The binder covered an arginine-rich surface of the ribonuclease P protein component from Planctomycetota, a face built from helices, strands and loops. Such a surface offers charged side chains for salt bridges, aromatic and aliphatic patches for packing, and exposed backbone for hydrogen bonds.

The target sequence was: MSHSRFLARYRVVKTSDYQRAYRRRCRTADRLIVVFAHPNGLPHPRLGISASRRLGGAVVRNRWKRLLRESFRLSRPQLPVGVDLIVVPRGPAPPLGELRESLVHLARQAARKLEKAGESPPLPNPRAELK

The starting minibinder, 79 residues long, was: PDHLTIRQLAERLHDFFVYGPLEWNGASNAIAERLMEEVIAALMRRQGLSRRQAERRNLRVMRDVFDIDSPPEDDEEDQ

In silico complex, binder last:
């Protein structure tokens, strides 16, 4: 059983899905990261990463991406289901434990904002009403 | 805005998303929406695109500017 297959199903890959999350108005942030949330209609969360050139060169950005993927994998049972989480680093990479705490806290806050804004987040309407 | 490139307009949006206020409210959302619409409008006006065409082109712009972790497939052109 391959770990990469497990992670791949949990990845946000389409640029349009990132754009929808940015427009949903469900942004939370702390000094480490920014998190955007958007409903996905799945029984699990997905992770999308936007790692700006302002963080540094490719080595720095790839290290951030690996850290975020590991943080997500370890924290997935504590993350809200049914949402895409777009995560944007804001500065130097922190220790894994600190990042996990931020990710879980901010994701829960973003999901609550999403739920409050919609009263009932658009649950499974898998049709073309994705925006 | 006429003196800014499409990329520079998109970078303004990116910077507001990342380095803007920690507490995000309706005013923040309105600013972000205006910045996004500014990119779309510039694509339409400067490149002679319909709104639909500009929104598709903007996906490519966003992928580049936001450094989105997505595969290098034709997701922008086929969607």
């Amino acid at each position: 059983m391959s770990h990469s297959r497990f992670l791949a199903r949990y990845r946000v890959v389409k640029t349009s899905d990132y754009q929808r999350a940015y427009r949903r108005r469900c942004r939370t942030a702390d000094r480490l990261i920014v998190v955007f949330a958007h409903p996905n209609g799945l029984p699990h969360p997905r992770l999308g990463i936007s790692a700006s050139r302002r963080l540094g060169g490719a080595v720095v950005r790839n290290r951030w991406k690996r850290l975020l993927r590991e943080s997500f994998r370890l924290s997935r049972p504590q993350l809200p289901v049914g949402v895409d989480l777009i995560v944007v680093p804001r500065g130097p990479a922190p220790p894994l434990g600190e990042l996990r705490e931020s990710l879980v806290h901010l994701a829960r806050q973003a999901a609550r904002k999403l739920e409050k804004a919609g009263e009932s987040p658009p649950l499974p309407n898998p049709r073309a009403e994705l925006k | 805005p006429d003196h800014l490139t499409i990329r520079q307009l998109a970078e303004r949006l990116h910077d507001f998303f990342v380095y803007g206020p920690l507490e995000w409210n309706g005013a923040s959302n309105a600013i972000a929406e205006r910045l996004m619409e500014e990119v779309i409008a510039a694509l339409m006006r400067r490149q002679g695109l319909s709104r639909r065409q500009a929104e598709r082109r903007n996906l490519r712009v966003m992928r580049d500017v936001f450094d989105i972790d997505s595969p290098p497939e034709d997701d922008e052109e086929d969607q």

The binder's first helix lay against target Y22, F36, R54 and V88, its second against target R23 and R25, and its third along the target helix bearing T15, Q19 and Y22. The loop that followed ran past target A51, I49 and V13. Each design below made one or more swaps in the parent, meaning the best binder up to that point. All structures and effects described here were predicted by computation, and none was tested in an experiment.

The first design, D75R, reversed the charge of a loop residue that only grazed target V13. The result was likely on par with the parent. The arginine found no lasting partner, which suggested that this position lay too far out for its charge to matter much.

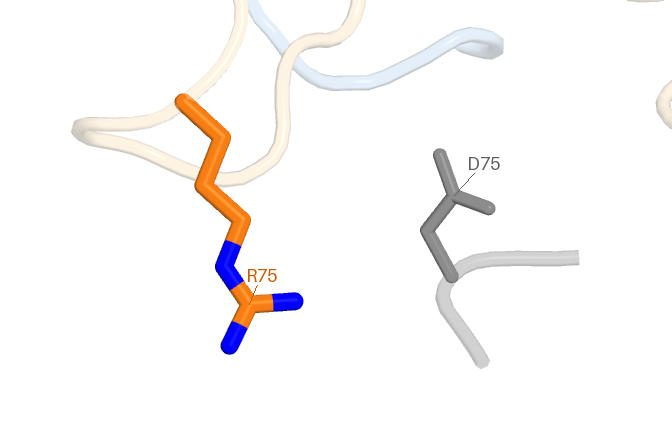
D75R is shown with the old binder laid onto the new pose, the old side chain gray and the new orange, while target residues, blue in close-ups, are too distant to appear. The close-ups each come from a single predicted structure, whose polar contacts are dashed; a bond that most other predictions lack is treated as absent in the text.

P71D replaced a loop proline that rested on target V13. With it in place, the target was predicted to be engaged better than by the parent, and the swap was kept. The aspartate formed a salt bridge with target R11, and its backbone paired with that of V13. Nearby, binder D69 gained a backbone hydrogen bond to target R11, and binder S70 a hydrogen bond to target T15. Proline lacks an amide hydrogen, so the swap probably helped by freeing the backbone as well as adding a complementary charge.

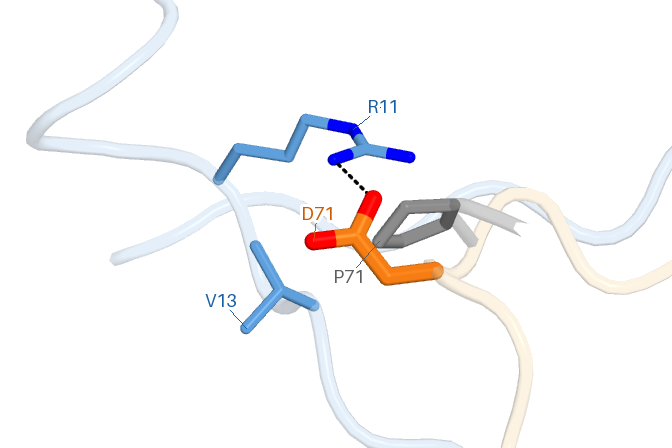
P71D is shown with target R11 and V13.

E77D shortened an acidic residue near the binder's end that had no stable contact with the target. Predicted binding held steady, and the parent stayed. The aspartate was just as unengaged as the glutamate had been.

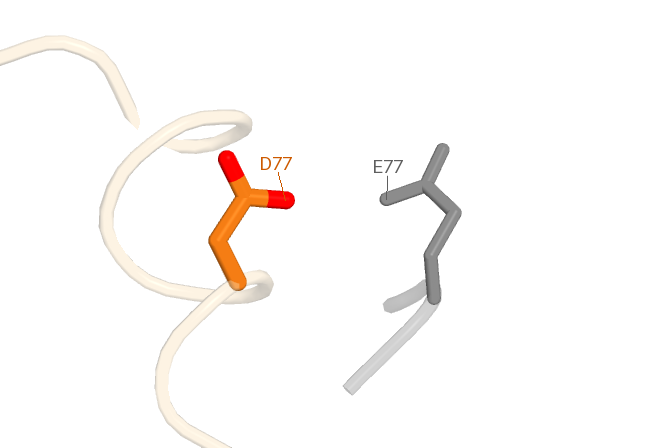
E77D is shown with the old binder laid onto the new pose and no target residue within drawing range.

S70T added a methyl group to the loop serine that hydrogen-bonded to target T15. This was likely a poorer binder than the parent. Threonine lost that bond and merely brushed target R11 and V13. Binder D71 lost its links to both, and binder D69 its backbone bond to R11. A branched side chain may have fitted badly here and displaced its neighbours.

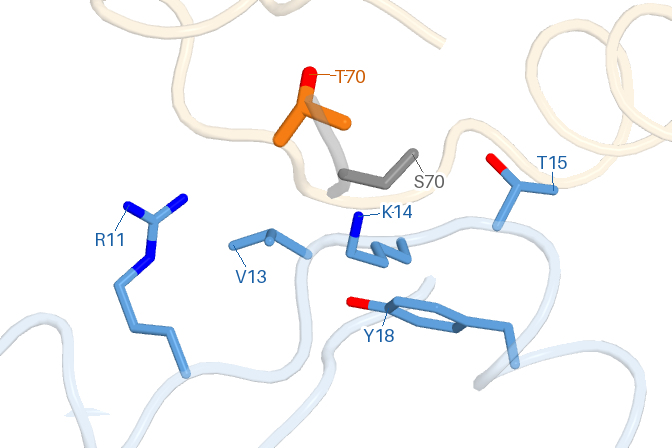
S70T is shown with target R11, V13, K14, T15 and Y18.

Y19T removed a first-helix ring that lay against target R54 and R90. In the model, the target was engaged less well than by the parent. Threonine scarcely reached R90, and binder V18 came away from target V88. Aromatic rings pack well along arginines, and a small neutral residue apparently offered nothing in exchange.

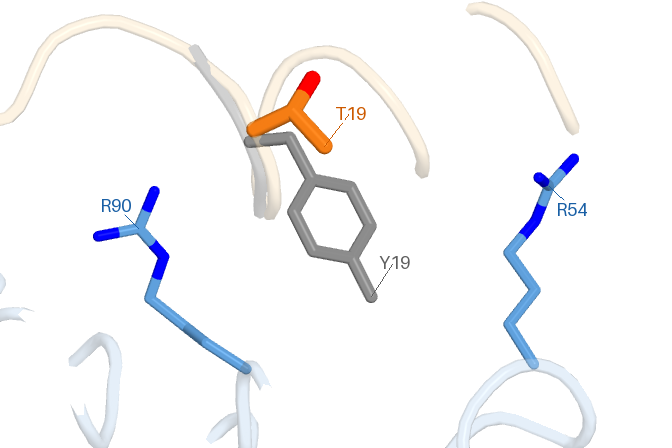
Y19T is shown with target R54 and R90.

I68Y enlarged a loop residue that touched target Y18. Computed binding remained about level with the parent's. The tyrosine packed against target T15, Y18 and Y22 and hydrogen-bonded to Q19, while binder R63 and S70 also gained packing. However, binder M36, L59 and M62 lost contact with target R23, T15 and Y22, respectively, so gains and losses may have cancelled.

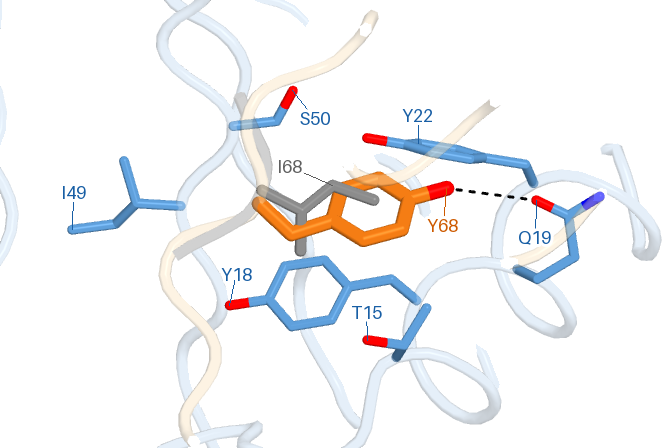
I68Y is shown with target T15, Y18, Q19, Y22, I49 and S50.

L22E put a charge in place of a loop leucine that sat against target A29 and D30. The design was expected to bind more weakly than the parent. Glutamate still touched D30, bonded to the backbone of target R31 and made a salt bridge with target R90, but it left A29. The polar contacts perhaps failed to repay the lost packing and the cost of stripping water from a carboxylate.

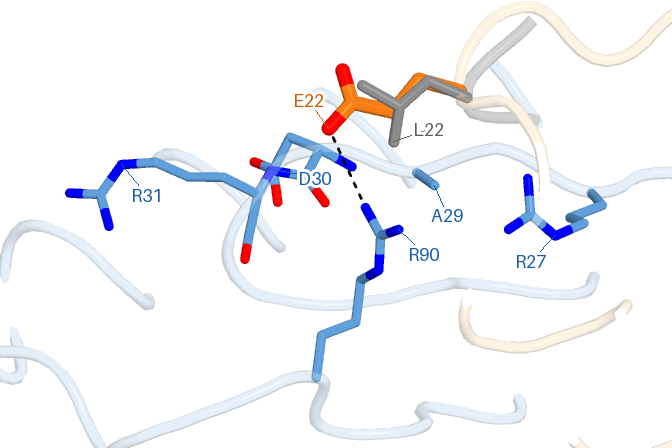
L22E is shown with target R27, A29, D30, R31 and R90.

S70D exchanged the serine bonded to target T15 for an acid. With this swap, modelled engagement fell below the parent's. The aspartate leaned on target V13 instead, binder D69 lost its backbone bond to target R11, and binder D71 lost its salt bridge. Binder M36 also left target R23. Both threonine and aspartate had disturbed the same network, suggesting that serine's compact shape and hydroxyl helped organize the loop.

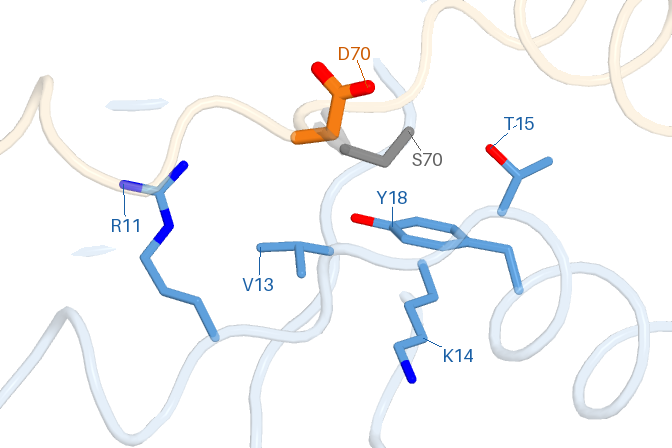
S70D is shown with target R11, V13, K14, T15 and Y18.

H14S+Y19D+E55T changed a histidine lying on target S52, the tyrosine against target R54 and R90, and an unengaged third-helix glutamate. Predicted binding was much the same as the parent's. Binder S14 hydrogen-bonded to S52, D19 formed a salt bridge with R54, and T55 grazed target Q19. Nearby backbone bonds moved from target R27 to R90. Charge pairing may have made up for the missing ring as threonine could not, although the accompanying swaps left this uncertain.

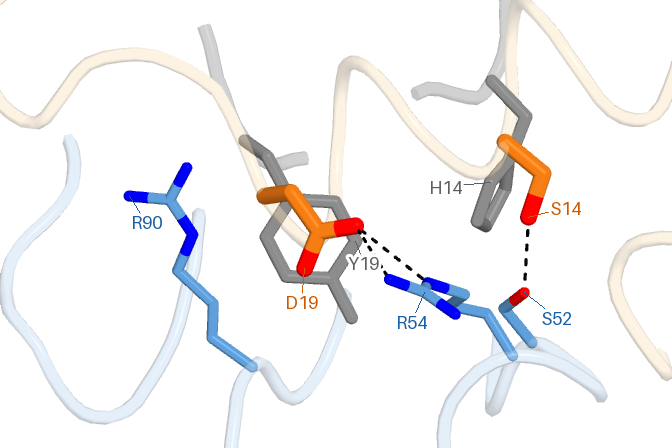
Y19D and H14S are shown with target S52, R54 and R90.

F16E+G20F+R63N altered residues with only glancing contacts: first-helix F16 with target R27, loop G20 with target R27 and R90, and third-helix R63 with target T15. This was likely a far poorer binder than the parent. It could not be placed reliably on the target, so no contacts could explain the drop. Charging a hydrophobic position or replacing a loop glycine might have upset the binder's own shape, but no single swap could be blamed.

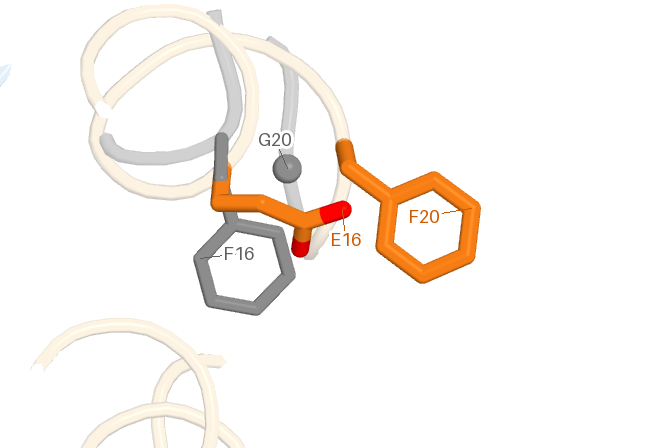
G20F and F16E are shown with the variant laid onto the parent's pose and no target residue near enough to draw.

D67G removed a loop side chain that packed against target A51 and formed a salt bridge with target R61. The target was predicted to be engaged better, and this design became the parent. Glycine kept the existing backbone pairing with A51, while binder F66 gained backbone pairing with target A51 and S52. Glycine's flexibility probably let the chain settle against the target, outweighing the lost salt bridge.

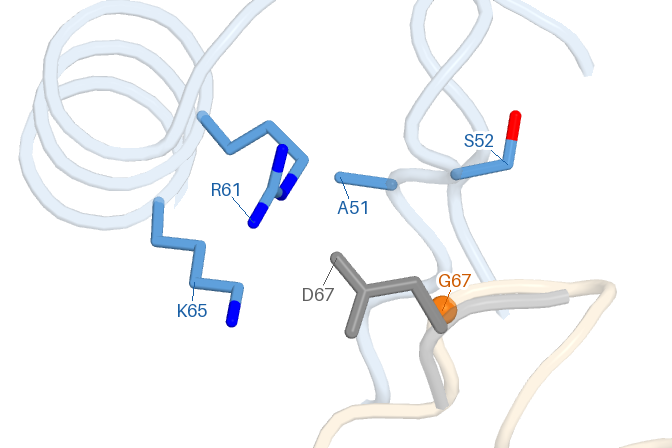
D67G is shown with target A51, S52, R61 and K65.

E37L put a hydrophobic residue at a second-helix position that hardly reached target R23. Computed binding held steady against the new parent. Leucine made no persistent contact, apparently finding nothing to pack against.

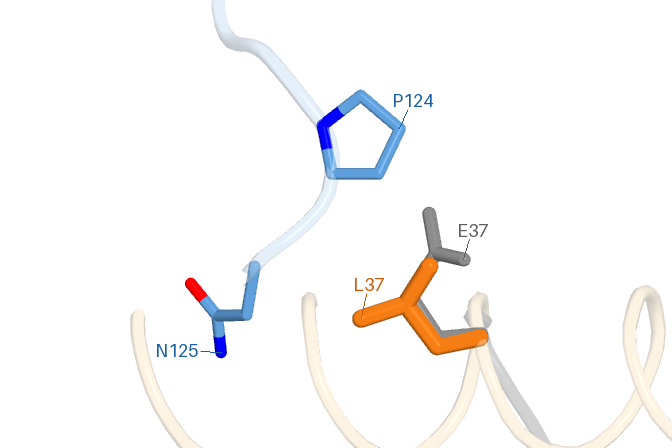
E37L is shown with target P124 and N125, the old binder laid onto the new pose.

E37K reversed the charge of the same glutamate at the fringe of target R23. The design was likely as good as the parent. Lysine found no steady partner, and binder R51 no longer sat close to R23. With acidic, hydrophobic and basic residues faring alike, position 37 seemed to contribute little.

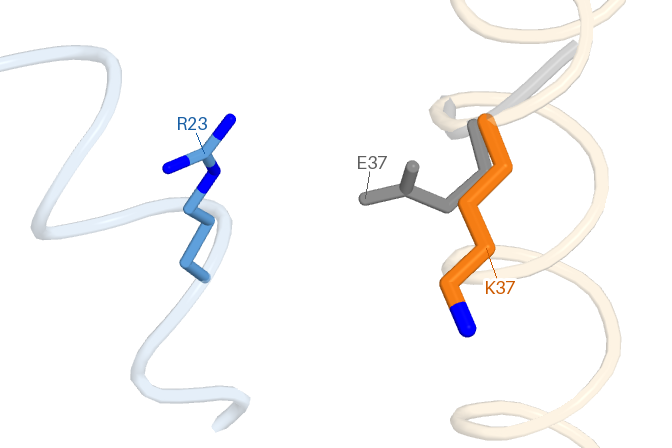
E37K is shown with target R23.

N29W+G67E+D69G changed a second-helix asparagine resting on target R25, the glycine paired with target A51, and a loop aspartate. That aspartate made salt bridges with target R11 and R69, backbone bonds to R11, Y18 and I49, and packing contacts with I49 and K65. With these swaps, predicted engagement was far worse than the parent's. The binder shifted, its W29 lying against target Y22 and R25 and its E67 pairing with target R53, while G69 only skimmed target I49. Losing the aspartate's network was a plausible cause, but its effect was not separated from the other swaps.

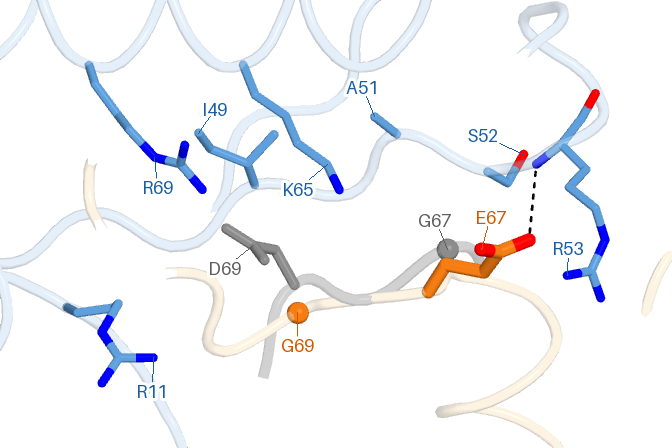
D69G and G67E are shown with target R11, I49, A51, S52, R53, K65 and R69.

D15E lengthened the first-helix acid paired with target R54. Modelled binding stayed near the parent's. The salt bridge survived, and binder Y19 gained a bond to the backbone of target R90 while binder H14 let go of target S52. The flexible arginine seemed to accommodate either acid.

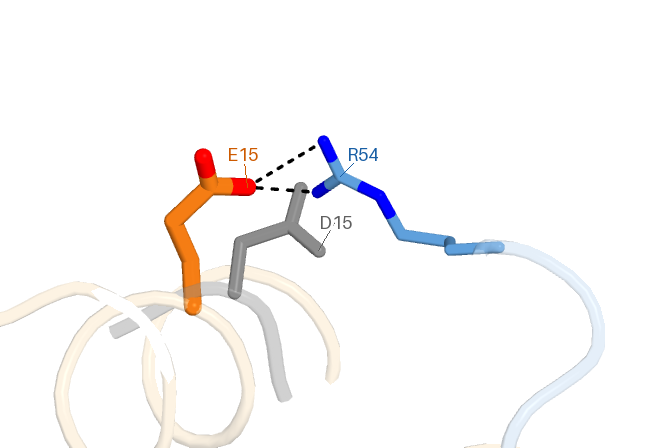
D15E is shown with target R54.

R51L replaced a third-helix arginine that sat near the like charge of target R23. The result was likely no better or worse than the parent. Leucine removed that pairing without making a stable contact, so the repulsion had probably been mild.

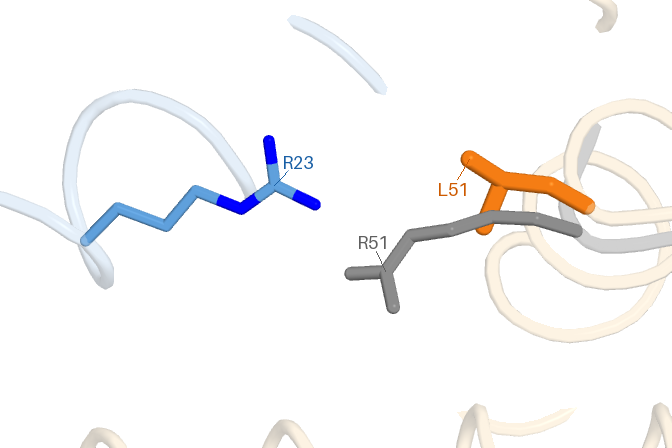
R51L is shown with target R23.

F17Y+M36F+D64N changed a first-helix ring packed against target Y22 and F36, a second-helix methionine on target R23, and a third-helix aspartate paired with target R53. With these in place, the target was predicted to be engaged better than by the parent, and all were kept. Binder Y17 preserved the ring's contacts and added a hydrogen bond to the backbone of target Y22. Binder F36 spanned target Q19 and R23, binder N64 gave up the salt bridge, and binder R51 was no longer near R23. The added bond and broader packing may have helped, though no swap was tested alone.

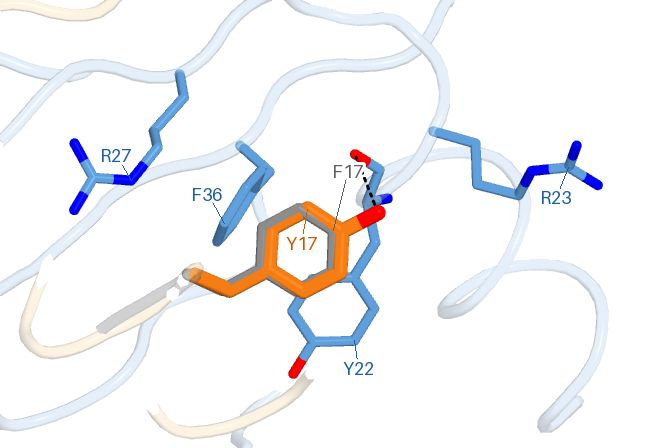
F17Y is shown with target Y22, R23, R27 and F36.

That design was the best overall. It carried F17Y+M36F+D64N+D67G+P71D and was predicted to bind far better than the starting binder, with a confidently modelled interface.

Its sequence was: PDHLTIRQLAERLHDFYVYGPLEWNGASNAIAERLFEEVIAALMRRQGLSRRQAERRNLRVMRNVFGIDSDPEDDEEDQ

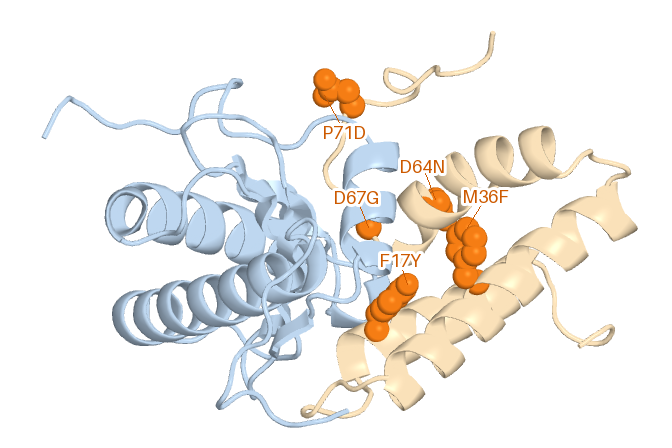
The final complex is shown with the target pale blue, the binder pale orange and the side chains that differ from the start as orange spheres.

Taken together, the predictions favored a binder loop that paired with the target's backbone and presented acids to its arginines. This meant glycine at 67 beside target A51, serine at 70 against target T15, and aspartate at 71 for target R11. Aspartate at 69, bridging target R11 and R69, also appeared central, though it was only replaced in combination. Elsewhere, the favored binder had an aromatic ring at 17 against target Y22 and F36, either acid at 15 for target R54, tyrosine at 19, leucine at 22 and a large hydrophobic residue at 36 over target R23.

Swaps at binder positions 37, 51, 75 and 77 made little predicted difference, as did a larger residue at 68. The predictions disfavored threonine or aspartate at 70, threonine at 19, glutamate at 22, and the combinations F16E+G20F+R63N and N29W+G67E+D69G. Even on this basic surface, they favored an added acid only where it also supported the surrounding hydrogen bonds.